The starting design is a 78-residue minibinder with three helices, two of which lie against its target, a bacterial methylmalonyl-CoA epimerase. None of the binders here has been made or assayed, so all structures and binding effects are predictions.

Starting design: NDADEAEAKFDRLIELIHALDRKADALEAAAAEDGGGDGDDRRELARKLRMMMMSAYPYDPDENNDELLREMESLLRQ

Target: MIKIEHIGIAVKNLENSNQLFAKLFNQSPYKLEMVASEGVSTSFFQIGDNKIELLEATNEESPIYKFIEKKGEGIHHIAFDVKDIQQEMERLKNEGFILLNEIPKKGADNKLVCFLHPKTTNGVLIELCQEILEA

Computed backbone of the complex, before any changes:
């Protein structure tokens, strides 16, 4: 793993939380992205070399909606930047971690992603992400 | 006993997550070939499957997860 790429925070209302976190960070989000395939709208804040992502559910089927319903608003996941996501997935599987997806998937921010089930990571949802480089 | 039953349900959860993921992949591949209304229906189902698999990870072994498992099984049959 190279670095922490971002921390995702589940929020009930993106507009309100954008204002709150803009005050906290003294900056506006630099990007807004709707990821319909994941049922979320995302705001991005750049904090040094790392990002904070605020995640709002776009409907009741969203994983973020269900997360908030069960655990409330708060930190949803921590994402780590990786050089070779296929290799890291195989290494982590061999170490006994549980992968949620068996093949890297296209996620937000032009990344390939894979999630680890929190049962093997002390209750923390872990994301691996790799930047998609265009040829 | 309760510990064995909880372990079996977790193993079943992981099986269902992987099955939903594979079915969503297959639906997306088929949608790319078809286009039109059938392609749209497949993309919509694939979206539902992916959201369900990503919703299931807040699994609490101390809770009754039977409805979640049944819901996942129902989506696989669609």
């Amino acid at each position: 793993m190279i670095k922490i790429e971002h921390i995702g925070i589940a929020v009930k209302n993106l507009e309100n939380s954008n204002q709150l976190f803009a005050k906290l960070f003294n900056q506006s989000p630099y990007k807004l992205e709707m990821v319909a395939s994941e049922g979320v709208s995302t705001s991005f804040f750049q904090i040094g070399d790392n990002k904070i992502e605020l995640l709002e559910a776009t409907n009741e089927e969203s994983p973020i909606y269900k997360f908030i319903e069960k655990k409330g608003e708060g930190i949803h996941h921590i994402a780590f930047d990786v050089k070779d996501i296929q290799q890291e997935m195989e290494r982590l599987k061999n170490e006994g971690f549980i992968l949620l997806n068996e093949i890297p998937k296209k996620g937000a921010d032009n990344k390939l992603v894979c999630f680890l089930h929190p049962k093997t990571t002390n209750g923390v949802l872990i994301e691996l992400c790799q930047e998609i480089l265009e040829a | 006993n309760d510990a064995d039953e909880a372990e079996a349900k977790f193993d079943r959860l992981i099986e269902l997550i992987h099955a939903l993921d594979r079915k969503a992949d297959a639906l997306e591949a088929a949608a790319a070939e078809d286009g039109g209304g059938d392609g749209d229906d497949r993309r919509e189902l694939a979206r539902k499957l992916r959201m369900m698999m990503m919703s299931a990870y807040p699994y609490d072994p101390d809770e009754n997860n039977d409805e979640l498992l049944r819901e996942m099984e129902s989506l696989l049959r669609q």

On binder helix 1, F10, I14 and I17 cover target I98, L100 and H117, while D21, R22 and D25 form salt bridges with target K105 and E102. On helix 2, M51 and M54 rest against target P63, and Y57 hydrogen-bonds to target H76. In the following loop, E63 pairs with target K70. Throughout, target residues are labelled as such, and all others belong to the binder. The starting design is the current lead until a variant improves on it.

## Variant 1

Q: What do Y57M in helix 2, E63D and N64D in the loop, and L69I in helix 3 do together?

A: Predicted binding is about the same, so the current lead stays. M57 lacks tyrosine's hydrogen bonds to target H76 and H117 and lies against target L100 and L125. D63 still pairs with target K70, while positions 64 and 69 have no lasting contact. New contacts from P58 and Y59 around target F67 and K71 may offset the losses.

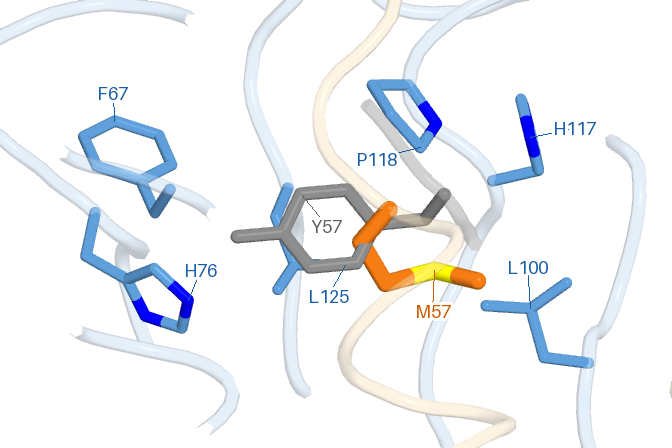
Y57M, with the old side chain gray, the new one orange, and target residues including H76, L100 and L125 blue. Only one of the repeated predictions is pictured each time, with dashes for its possible hydrogen bonds; some don't hold up in repeat predictions, and the text doesn't count them.

## Variant 2

Q: What if Y57M, E63D and N64D come with the loop mutation D34G?

A: Again the predicted effect is neutral, and nothing is kept. Position 34 has no stable target partner, and M57 touches target L100, H117 and L125. Both results suggest that a nonpolar side chain can stand in for this tyrosine.

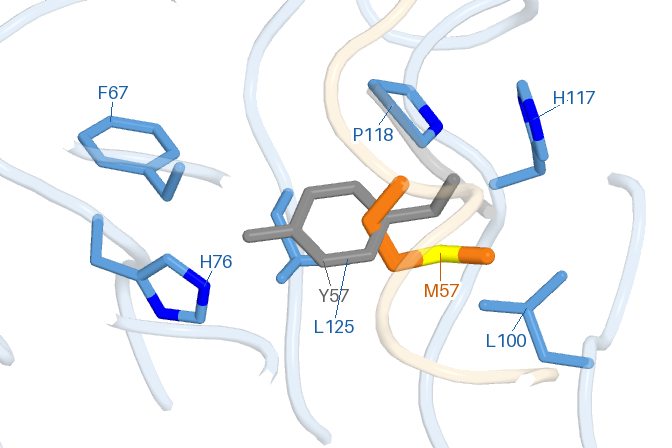
Y57M among target L100, H117 and L125.

## Variant 3

Q: How does the design respond to M51Q and M54Y in helix 2?

A: The calculation finds little difference, leaving the current lead in place. Q51 retains target P63 but lets go of target E38 and E61. The larger Y54 keeps target P63 and F115 and also reaches target L100. A loss and a gain may cancel, or both may be unimportant.

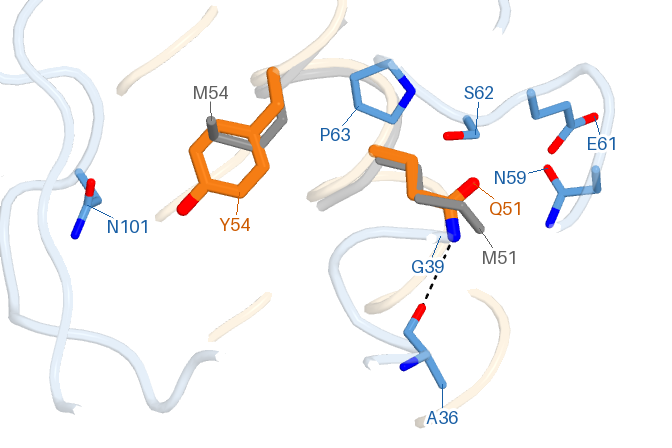
M51Q and M54Y near target E61, P63 and N101.

## Variant 4

Q: What follows from M53Y and S55I, also in helix 2?

A: This variant is predicted to bind more weakly and is dropped. In the current lead, M53 grazes target L100 and N101, and S55 sits against target K66. The variant cannot be placed reliably on the target, so its contacts are unknown. Crowding by the bulkier side chains is one possibility.

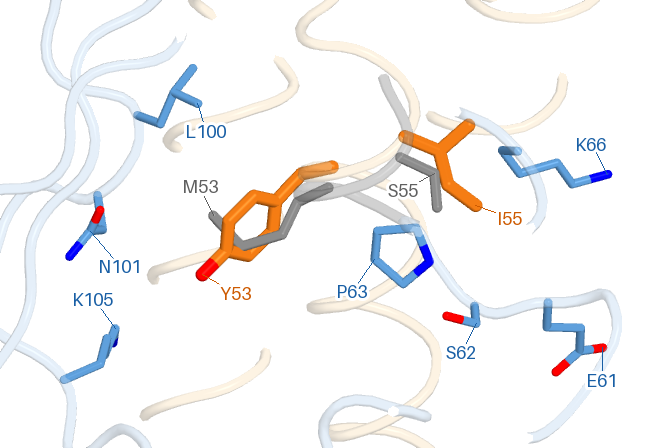
S55I and M53Y beside target K66, L100 and N101.

## Variant 5

Q: How do F10Q, R22N, S55Y and E63D fare?

A: The predicted effect is strongly negative, and the current lead stands. F10 normally lies on target I98, H117 and K119, and R22 pairs with target E102. The mutations remove that ring and that charge, and put a large ring where S55 meets target K66. With no dependable model of the complex, these possible costs cannot be separated.

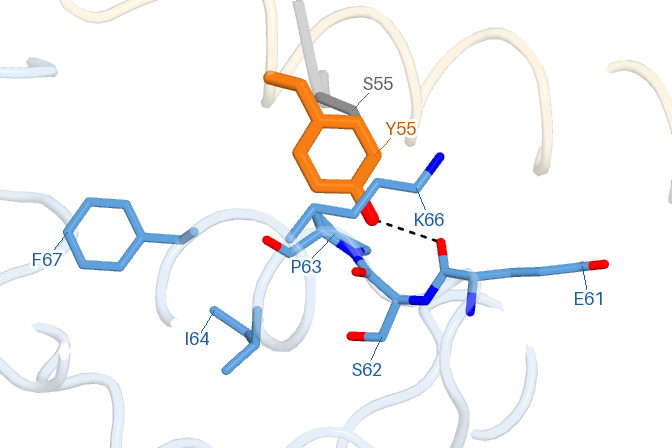
S55Y with target P63, K66 and F67.

## Variant 6

Q: What is the effect of I14Y, D21Y, K48N and E63D?

A: The set is heavily disfavored by the calculation and discarded. Y21 cannot reproduce the salt bridge from D21 to target K105, and Y14 may be too large for isoleucine's place against target I98 and H117. The original K48 only brushes target E61. These are inferences from the current lead, because the variant's placement is uncertain.

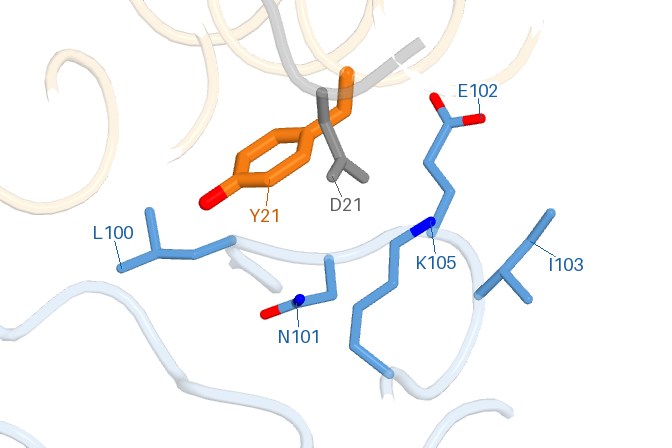
D21Y near target N101, E102 and K105.

## Variant 7

Q: Where do I14T, D21R, R22Y and M54V take the design?

A: It is predicted to bind much more weakly, so none is retained. No trustworthy bound arrangement emerges, but the chemistry suggests reasons. R21 brings a positive charge toward target K105, and Y22 has no charge to offer target E102. T14 and V54 shrink side chains that covered target I98 and F115, respectively.

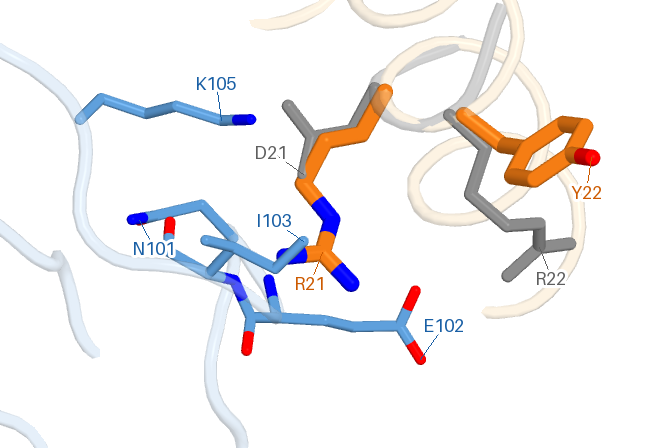
D21R and R22Y, overlaid on the earlier design's pose, with target E102 and K105.

## Variant 8

Q: What happens with F10Y and I14M in helix 1, plus D60N and E63K in the loop?

A: The calculation strongly disfavors this variant, and the current lead is unchanged. E63K reverses the charge that paired with target K70, and D60N removes another nearby acid. F10Y and I14M reshape the surface covering target I98 and H117. Either region could be responsible, as the complex is too uncertain to interpret.

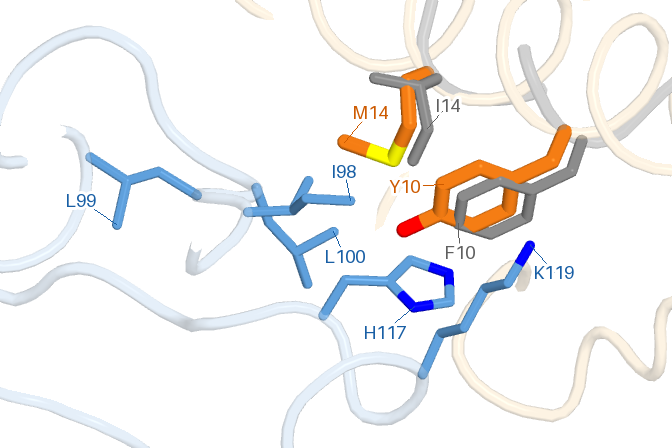
F10Y and I14M with target I98, H117 and K119.

## Variant 9

Q: What comes of replacing two prolines, with P58I at the end of helix 2 and P61E in the loop?

A: The variant is predicted to bind much more tightly and becomes the current lead. P58 offered a backbone hydrogen bond to target K70, whereas I58 nestles against target K66, F67 and K70. An aromatic ring and two lysine stems plausibly suit a branched hydrocarbon. Position 61 has no persistent contact before or after.

Nearby, M54 gains target L100 and Y59 gains target K66, although S55 leaves that lysine and E63 loses its salt bridge. Removing prolines may also let the backbone settle differently, so neither mutation takes sole credit.

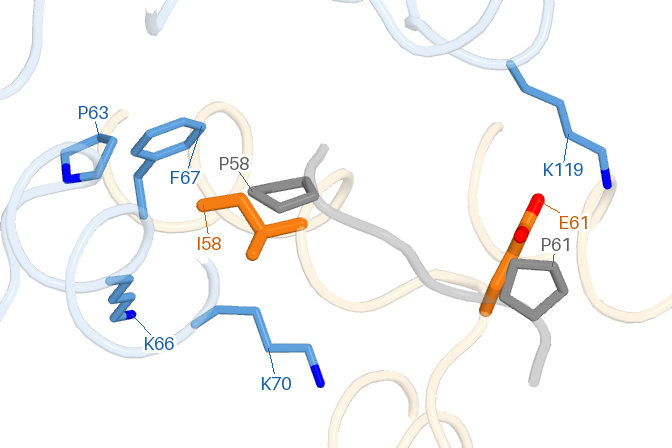
P58I and P61E with target K66, F67, K70 and K119.

## Variant 10

Q: Starting from this new lead, what do F10D and I58K do?

A: Their predicted effect is large and negative, and both are rejected. Each puts a charge where a hydrophobic side chain met the target, F10 at target I98 and I58 at target F67. K58 would also sit near target K66 and K70. Charge burial and repulsion are plausible costs, though there is no reliable structure to show them.

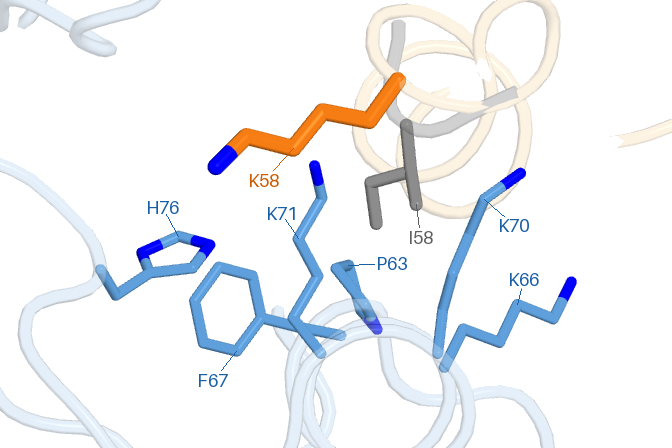
I58K among target K66, F67 and K70.

## Variant 11

Q: How do two amides in helix 1, H18N and D21Q, compare with the current lead?

A: This pair is predicted to bind far more weakly and is not kept. N18 still touches target E102 but loses histidine's hydrogen bond to the backbone of target L99. Q21 hydrogen-bonds to target N101, giving up the salt bridge to target K105 and a bond to the backbone of target E102. I14 and I17 lose contacts too, suggesting that helix 1 sits less snugly.

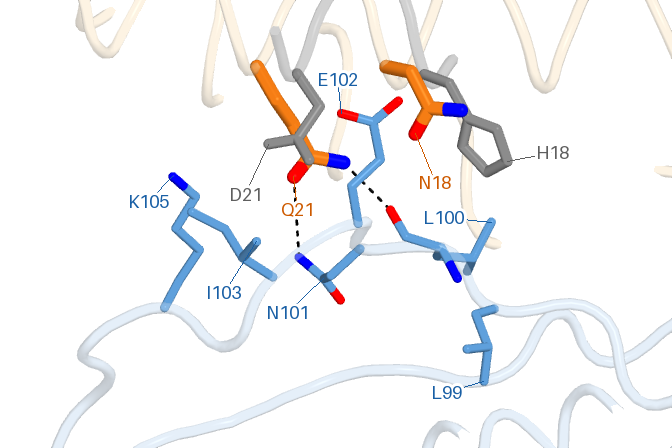
D21Q and H18N along target L99, N101, E102 and K105.

## Variant 12

Q: What if I58P and E61P restore the prolines, alongside D11E and M54Q?

A: The combination is disfavored by the calculation, so the current lead holds. P58 touches target F67 but misses the two lysines that I58 reached. Polar Q54 keeps target P63 while losing target L100 and F115. Positions 11 and 61 make no sustained contact. Reduced nonpolar packing is a likely explanation, despite new contacts from Y57.

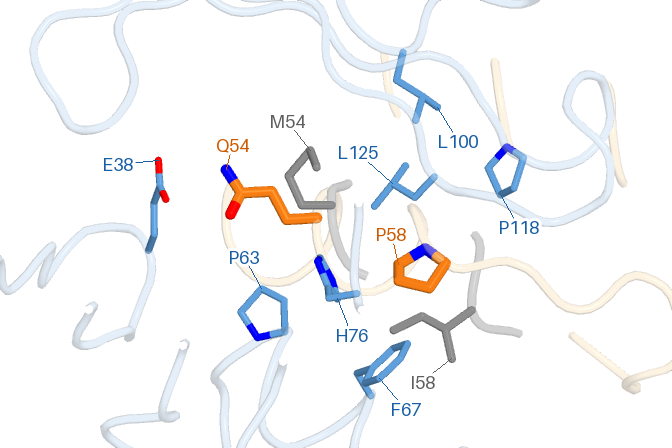
I58P and M54Q with target P63, F67 and L100.

## Variant 13

Q: What is the result of Y57V with E61W?

A: The predicted effect is negative, and the variant is set aside. V57 loses the hydrogen bond to target H76 but fits against target L100, P118 and L125, while W61 reaches target K119. In the loop, E63 regains its salt bridge, but Y59, D60 and D62 lose their respective contacts with target K66, H117 and K70. The cost may therefore lie in a rearranged loop.

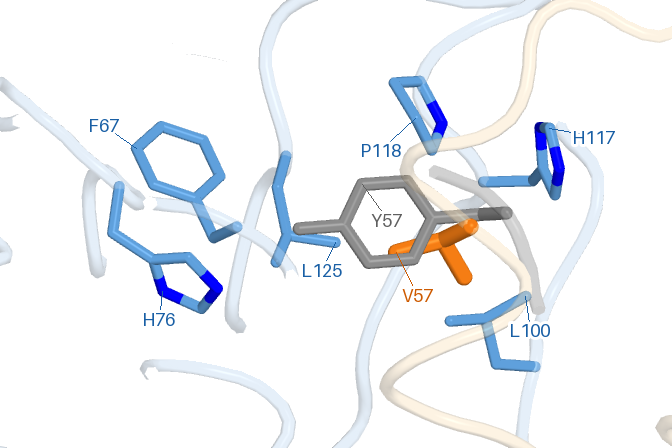
Y57V with target H76, L100, P118 and L125.

## Variant 14

Q: How does Y57V fare when its companions are H18K, M53F and S55T?

A: This set is favored by the calculation and becomes the current lead. M53 touched target N101, whereas F53 lies on the hydrophobic target L100 and F115. V57 trades the bond to target H76 for contact with target L100 and a backbone hydrogen bond to target H117. T55 settles against target K66, and K18 keeps target E102 while losing the bond to target L99.

A larger residue at 53 may complement a smaller one at 57, one turn away, though no variant isolates that pairing. The side-chain hydrogen bonds of H18 and Y57 appear dispensable here.

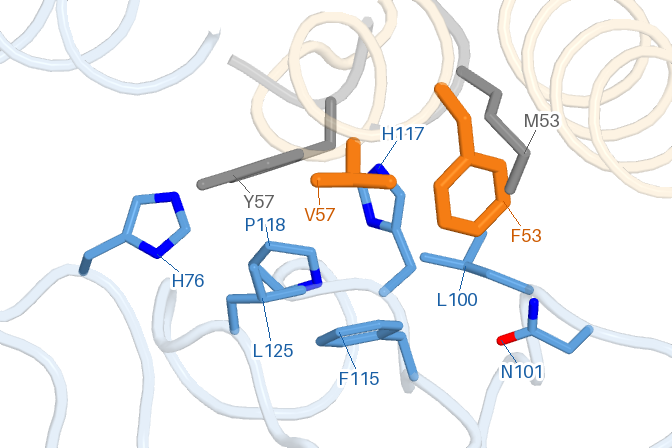
Y57V and M53F around target L100, F115, H117 and L125.

## Variant 15

Q: What do D4E, R47I, E63D and L69I change?

A: The design is predicted to bind more tightly, and all four pass into the current lead. I47 in helix 2 meets target S37 as arginine did, and M51 now joins it there. D63 preserves the salt bridge to target K70, while positions 4 and 69 have no steady partner on the target. These small contact changes do not clearly explain the gain.

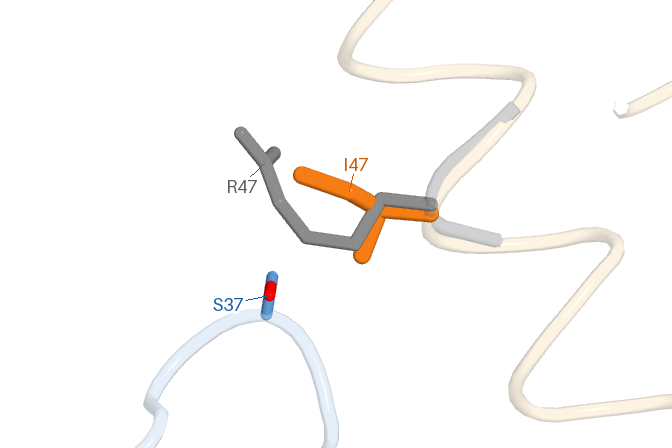
R47I beside target S37.

## Variant 16

Q: What happens when helix 1 receives D21Q and D25Y?

A: The variant is predicted to bind more weakly and is not adopted. Both aspartates formed salt bridges with target K105. Q21 instead hydrogen-bonds to the backbone of target E102 and I103, and Y25 leans on target I103. These neutral contacts apparently fail to replace the charge pairing.

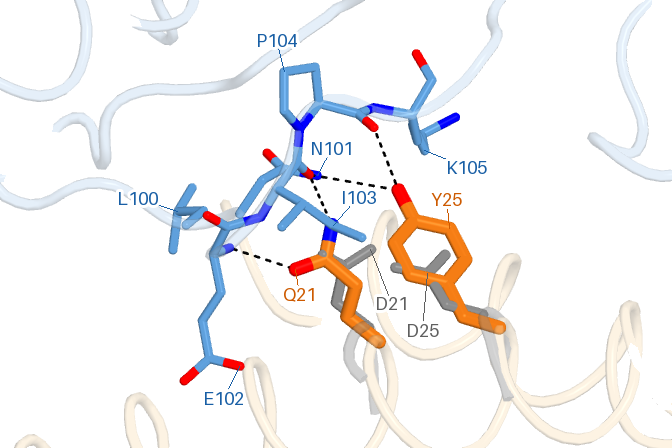
D21Q and D25Y with target E102, I103 and K105.

## The best design and what the target wants

Variant 15 is the best overall and is predicted to bind much more tightly than the starting design. It carries D4E, H18K, R47I, M53F, S55T, Y57V, P58I, P61E, E63D and L69I.

Final design: NDAEEAEAKFDRLIELIKALDRKADALEAAAAEDGGGDGDDRRELAIKLRMMFMTAVIYDEDDNNDELIREMESLLRQ

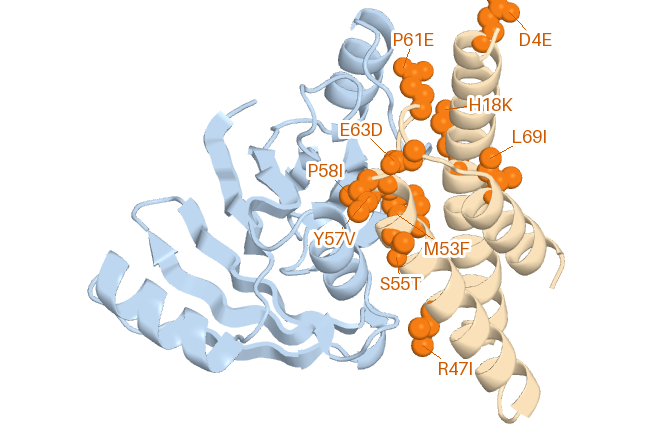
The final complex, with the target pale blue, the binder pale orange and side chains that differ from the start as orange spheres.

The predictions favor a hydrophobic center bordered by complementary charges, although the mutations came in groups and individual roles remain inferences. On helix 1, they favor nonpolar F10, I14 and I17 over target I98, L100 and H117, acids at 21 and 25 for target K105, and R22 opposite target E102.

On helix 2, the preferred design has F53, M54 and V57 covering the patch formed by target P63, L100, F115 and L125, with I58 against target F67 and K70. Position 57 seems to accept several largely nonpolar side chains, while small serine or threonine suits 55. In the loop, acidic E61 and D63 pair with target K119 and K70.

The calculations disfavor combinations that make position 10 polar, replace I14, remove the charges at 21, 22 or 25, add a bulky residue at 55, put lysine at 58 or 63, or bring back the prolines at 58 and 61.